Target, the abasic site processing protein from Bacillota: MCGRFYIETEDRVMRSIIEEAEKKSKVKTGEIFPSDKVPVLTSCGEILPMRWGFNRFDGKGIVINARSETAETKSMFRLPMQTGRCLIACSYYFEWKKRNTEKIKFKLLPVEHGFIWLAGVSRISPKTNEKTFVILTRPASESINFIHDRMPVIFSERSQDEWLNTLNPSKTLEKAIVEMKYSRA

Starting minibinder: SLTKAERAGHRFRRKAVILLAELRAAKEEARSSSGERARKARKKMRRLVRKIREAMEEFVREFGGGKPSALTEEYYSKAERAVEEFERQ

The predicted pose of the binder on its target:
Amino acid sequence: MCGRFYIETEDRVMRSIIEEAEKKSKVKTGEIFPSDKVPVLTSCGEILPMRWGFNRFDGKGIVINARSETAETKSMFRLPMQTGRCLIACSYYFEWKKRNTEKIKFKLLPVEHGFIWLAGVSRISPKTNEKTFVILTRPASESINFIHDRMPVIFSERSQDEWLNTLNPSKTLEKAIVEMKYSRA
Amino acid sequence: SLTKAERAGHRFRRKAVILLAELRAAKEEARSSSGERARKARKKMRRLVRKIREAMEEFVREFGGGKPSALTEEYYSKAERAVEEFERQ
């Protein structure tokens, strides 16, 4: 699952996006953990700070991902998929390859460079009344599935607006980027 | 559910907020560098201003009249000023 990503401040476009979100409240930069607040582009065309994770209904922790294969029908994600689709600003993400008791950290991003937008869904937390998001996941491509069997849904520039606007998100999910490059972090 | 006019406003804002962020970055690069880097940044500024103008024109065509939301007006005004500022230099 995607449980860690990075927001670089050296990229001028990323800095401008951070500044836009911080008109509302501060966001985290650098290595991003669950529960951190980060810049999120909404379907309404705002860049807002949002907290990473949905509180579980049963009170047993937080959920940070939604499986894109079932998000349209799963009770926690159905309404967010209809009205809360979003994109999360991200420089690259991390995954760990597990071997027995050892974990090897990898840095991953699409073959084309620049910062990326992770696909997500958002809601106002019923518990805290804060704006929150989760990251959509999909099966990892063959080139990276040796690291972990899931990857985040990422769209090319031409599909990002479609993701935020479409009446048929399942069709748009088919256009997600599958080619990733990686290095030891 | 959203009306056609509301969707036009949302689409414009989604484009404008990113294009304006990119333009701000290109302006800072042009101001803070020289030579080829500055020329490349100014070329990027011209391309971004053209895209902003296109987004504004598309919005006007699709919106169909009436009064846009306050947030849409805010971004339209920012886009308009950015285009005008670039054209005056």

All structures and binding effects described here are computed predictions, not measurements.

Q: How does the binder fare with Arg11Lys/Arg13Gly?

A: It scores below the starting design, which remains the baseline. In the binder's first helix, Arg13 hydrogen-bonds to the backbone of target Cys44 and packs against Gly45, whereas glycine only grazes Gly45. Binder position 11 makes little contact with either side chain, so Arg13Gly is the likelier cause.

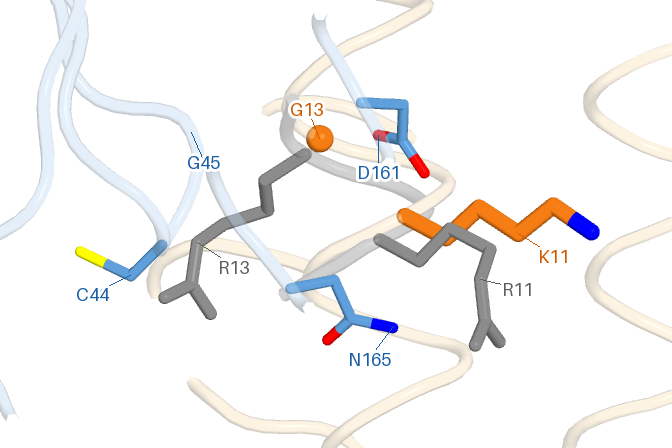
Arg11Lys/Arg13Gly near target Cys44, Gly45, Asp161 and Asn165, with old side chains gray, new ones orange and target residues blue. Dashes in these pictures mark polar contacts in a single prediction; the text counts only contacts that most of the models share.

Q: What does Arg13Gly do alone?

A: This variant also scores below the baseline. The bond to target Cys44 and the packing on Gly45 disappear again, and binder Arg14 loses touch with target Asn165. Those losses probably matter, and glycine may also loosen the helix.

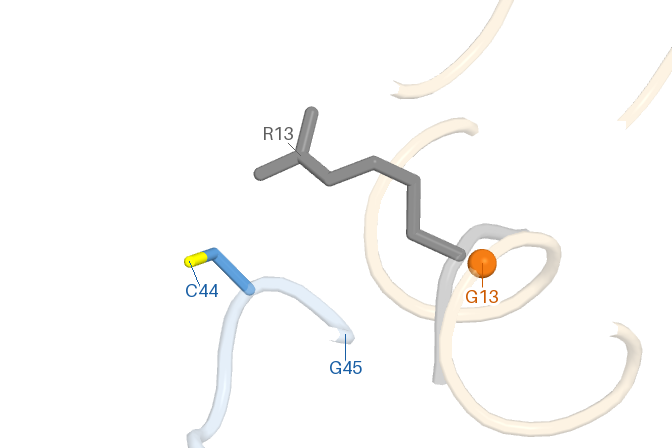
Arg13Gly beside target Cys44 and Gly45.

Q: What follows from Val17Leu?

A: The variant scores far below the baseline. Binder Val17, in the first helix, packs against target Glu20 and Ile47. With leucine, no reliable bound structure emerges. Since both residues are hydrophobic, the likely problem is leucine's extra length and different shape.

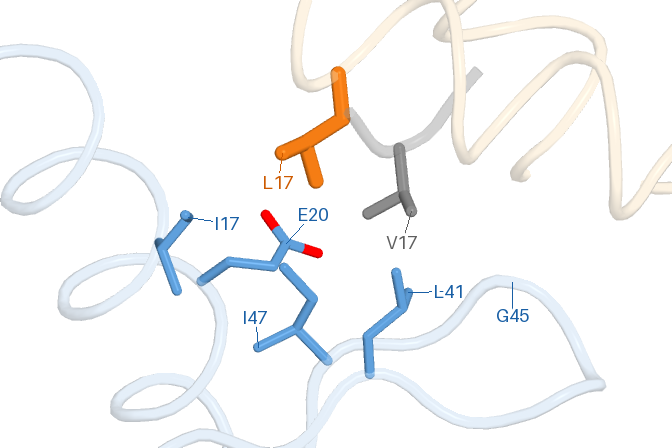
Val17Leu among target Ile17, Glu20, Leu41, Gly45 and Ile47.

Q: How does Ala21Val/Glu62Asp compare?

A: It scores above the baseline and replaces it. Binder Val21 keeps alanine's backbone hydrogen bond to target Ser16 and adds packing against Ser16, Ile17 and Glu20. Elsewhere, contacts shift both ways: binder Arg24 gains a bond to the Ser16 backbone, while binder Tyr75 loses its bond to Glu20. Position 62, in the second helix, has no lasting target contact. Valine filling spare room is therefore a plausible explanation, though the mutations are not tested separately.

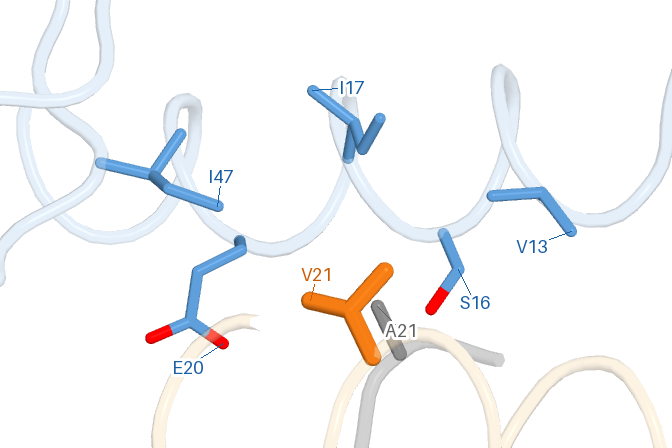
Ala21Val with target Ser16, Ile17 and Glu20.

Q: What is the effect of Arg14Ser/Val21Phe?

A: The pair scores far below the baseline, and the binder cannot be placed with confidence. Binder Arg14 hydrogen-bonds to the target's Ser43 backbone and to Asn165, forms a salt bridge with Asp161, and packs against Ser43, Gly45, Leu164 and Asn165. Serine is probably too short for that role, while phenylalanine may crowd the target helix beside binder position 21. Either could be responsible.

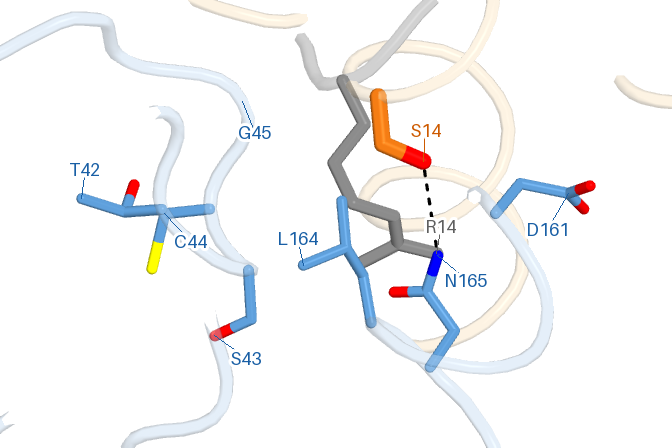
Arg14Ser near target Ser43, Asp161, Leu164 and Asn165.

Q: Where does Arg14His/Glu28Lys land?

A: It scores far below the baseline. Binder His14 bonds to the backbone of target Thr42 and Ser43 and to Asn165, but lacks the Asp161 salt bridge. Farther along the helix, Lys28 turns a repulsion with target Glu19 into a salt bridge, while binder Val17 and Ile18 lose packing on target Glu20 and Trp117, respectively. The new charge pair apparently cannot offset the losses.

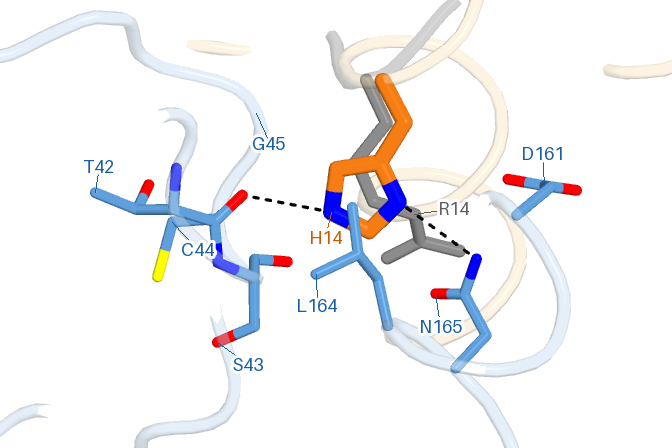
Arg14His near target Thr42, Ser43, Asp161 and Asn165.

Q: What happens with Arg14Met/Leu71Ile?

A: This variant scores far below the baseline. Binder Met14 packs against target Leu41, Asp161 and Leu164, but makes none of arginine's hydrogen bonds or its salt bridge. In the binder's third helix, Ile71 rests on target Glu46 just as leucine does. The result suggests that a long hydrophobic chain cannot stand in for arginine's charged tip, although Leu71Ile may contribute.

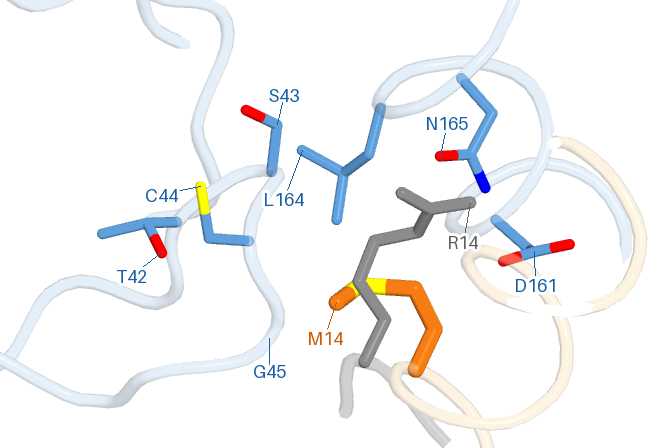
Arg14Met near target Ser43, Asp161 and Leu164.

Q: How does Arg13Met/Ile18Val perform?

A: It scores far below the baseline, with no dependable binding arrangement predicted. Methionine lacks the hydrogen-bond donors that binder Arg13 offers the backbone of target Cys44. Valine is shorter than binder Ile18, which packs against target Leu41 and Trp117, and could leave a gap. The share due to each mutation is unknown.

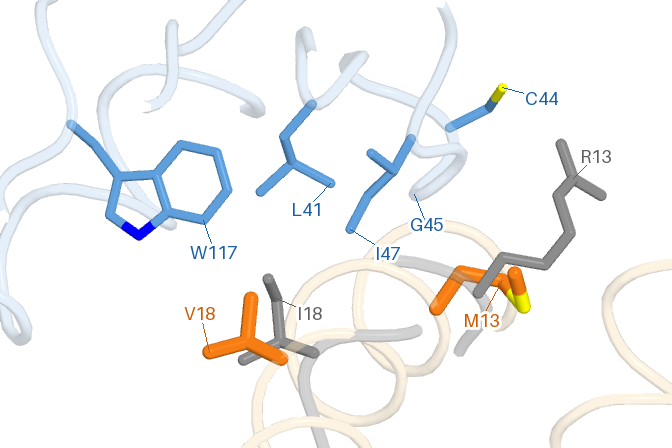
Arg13Met/Ile18Val with target Leu41, Cys44, Gly45 and Trp117.

Q: What comes of Ile18Leu/Arg24Lys?

A: The variant scores above the baseline and is carried forward. Binder Leu18 keeps the packing on target Leu41 and Trp117. Lys24, also in the first helix, retains arginine's salt bridge to target Glu19, gives up its links to Ser16 and Glu20, and no longer sits near the positive Lys23. Reduced repulsion or a better leucine fit could help, but the contacts do not clearly explain the gain.

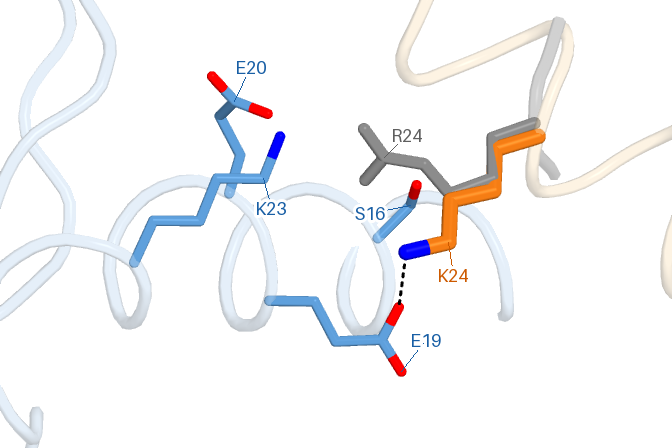
Arg24Lys beside target Ser16, Glu19, Glu20 and Lys23.

Q: How does the design respond to Val17Asn/Leu71Asn?

A: It scores far below the baseline and yields no trustworthy model of the complex. Binder Val17 packs against target Glu20 and Ile47, and binder Leu71 against target Glu46. Asparagine puts a polar amide at both places, which is probably costly to bury without hydrogen-bond partners.

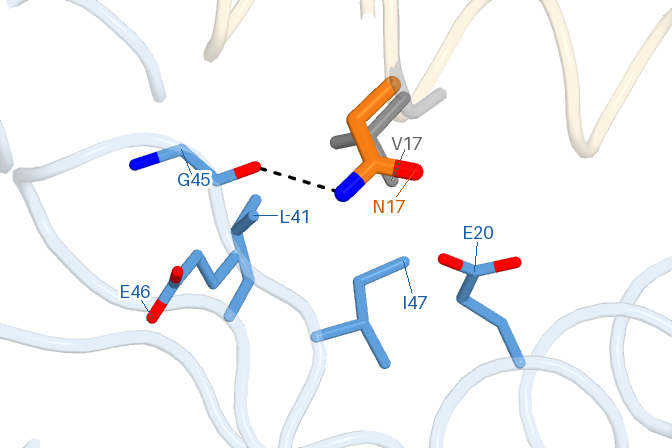
Val17Asn near target Glu20, Leu41 and Ile47.

Q: What does Arg14Lys do?

A: It scores far below the baseline, leaving the binder's placement uncertain. Lysine keeps the positive charge but lacks arginine's broad, flat guanidinium group. That group may be what lets binder Arg14 engage target Asp161 and the Ser43 backbone together. This single mutation also fits the earlier variants with serine, histidine and methionine here.

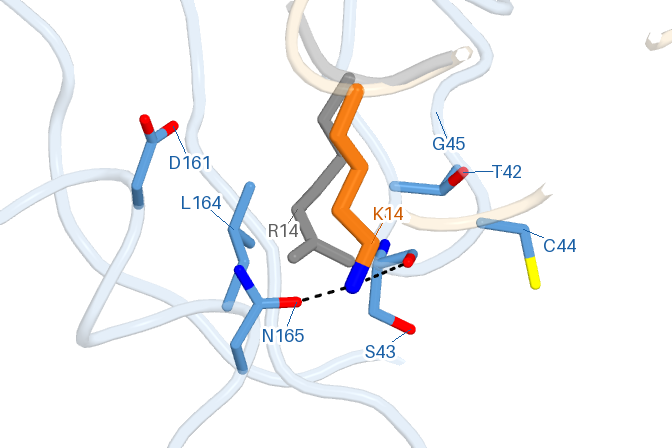
Arg14Lys near target Ser43, Asp161, Leu164 and Asn165.

Q: How does Val21Leu fare?

A: Leucine scores below the baseline. Binder Leu21 still packs against target Ser16, Ile17 and Glu20, but its backbone bond to Ser16 is gone, and binder Val17 loses contact with Glu20. The larger side chain may nudge the helices apart, consistent with a space that suits valine better than alanine, leucine or phenylalanine.

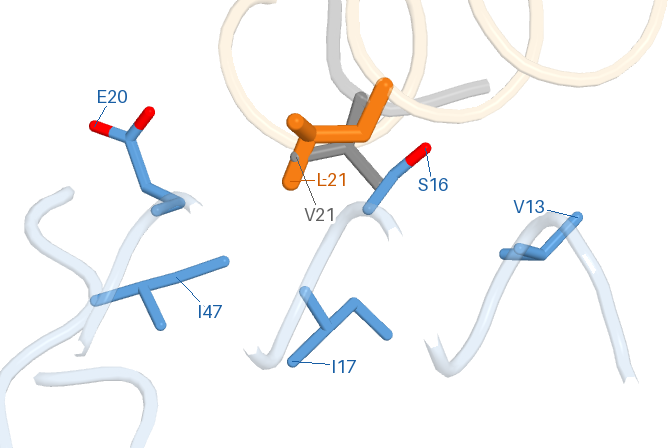
Val21Leu against target Ser16, Ile17 and Glu20.

Q: What is the result of Ser1His?

A: The variant scores about level with the baseline, which stays in place. Neither residue makes steady target contact from the binder's N-terminus. Binder Val21 loses its backbone bond to target Ser16 here too, suggesting that this bond alone matters little.

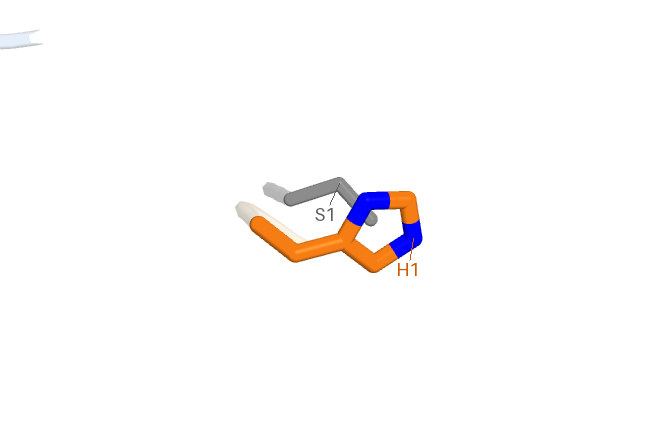
Ser1His, with no target residue close enough to be drawn.

Q: How does Lys78Arg compare?

A: It scores above the baseline and takes its place. In the binder's third helix, Lys78 sits near the like-charged target Lys23. Arginine remains near Lys23 but adds a salt bridge to target Glu20. Its longer reach probably makes that pairing possible, accounting for the predicted gain in binding.

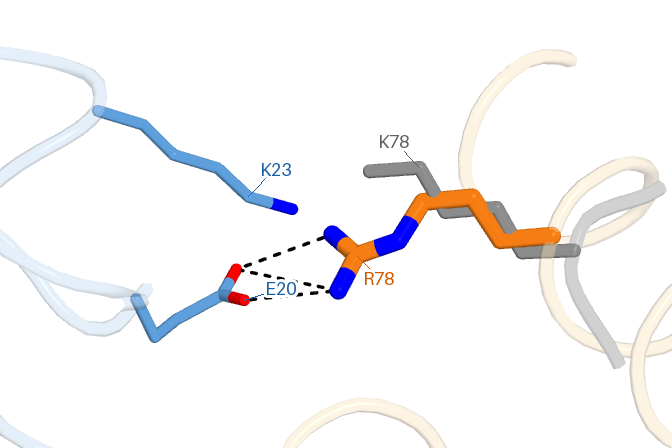
Lys78Arg with target Glu20 and Lys23.

Q: What happens with Ala25Asp?

A: The variant scores far below the baseline. Binder position 25, in the first helix, packs against target Arg12 and Val13 with either residue, but aspartate forms no salt bridge with Arg12. Binder Ser32 also loses its hydrogen bond to Arg12, and binder Val21 its backbone bond to target Ser16. An unpaired charge pressed against hydrophobic Val13 is the likely penalty.

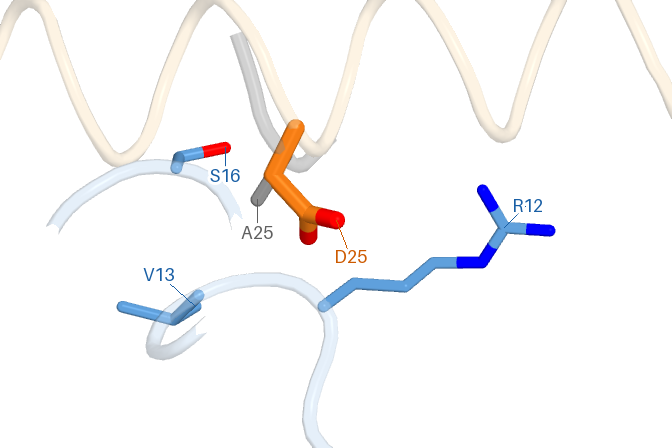
Ala25Asp beside target Arg12, Val13 and Ser16.

The best design carries Ile18Leu/Ala21Val/Arg24Lys/Glu62Asp/Lys78Arg and scores far above the start, with a confidently predicted interface.

Its sequence is: SLTKAERAGHRFRRKAVLLLVELKAAKEEARSSSGERARKARKKMRRLVRKIREAMEEFVRDFGGGKPSALTEEYYSRAERAVEEFERQ

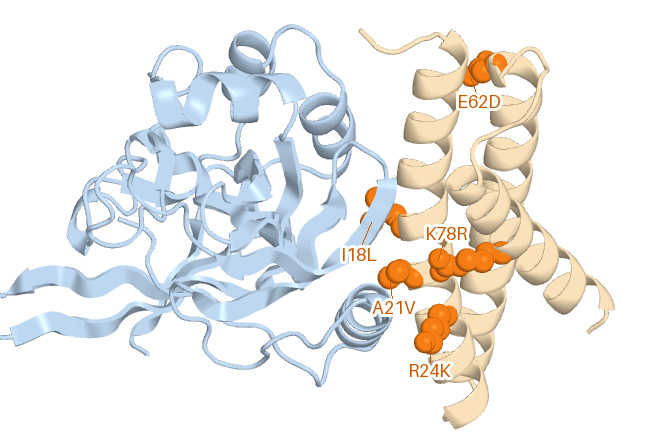
The final complex, with the target pale blue, the binder pale orange and side chains that differ from the start as orange spheres.

The predictions favor an interface carried mainly by the binder's first helix. They favor arginine at binder position 14, joining the target's Ser43 backbone and Asp161, and at 13, bonding to the Cys44 backbone. The hydrophobic positions appear to need closely matched sizes: valine at 17 against target Glu20 and Ile47, leucine or isoleucine at 18 against Leu41 and Trp117, valine at 21 against Ser16, Ile17 and Glu20, and alanine at 25 against Arg12 and Val13. Around these, the favored design pairs binder Lys24 with target Glu19 and binder Arg78 with target Glu20, although only the mutation at 78 is tested alone.

The predictions argue against replacing binder Arg14, even with lysine, stripping the side chain from 13, enlarging the valines at 17 or 21, and putting polar or acidic groups into closely packed sites such as 17 and 25.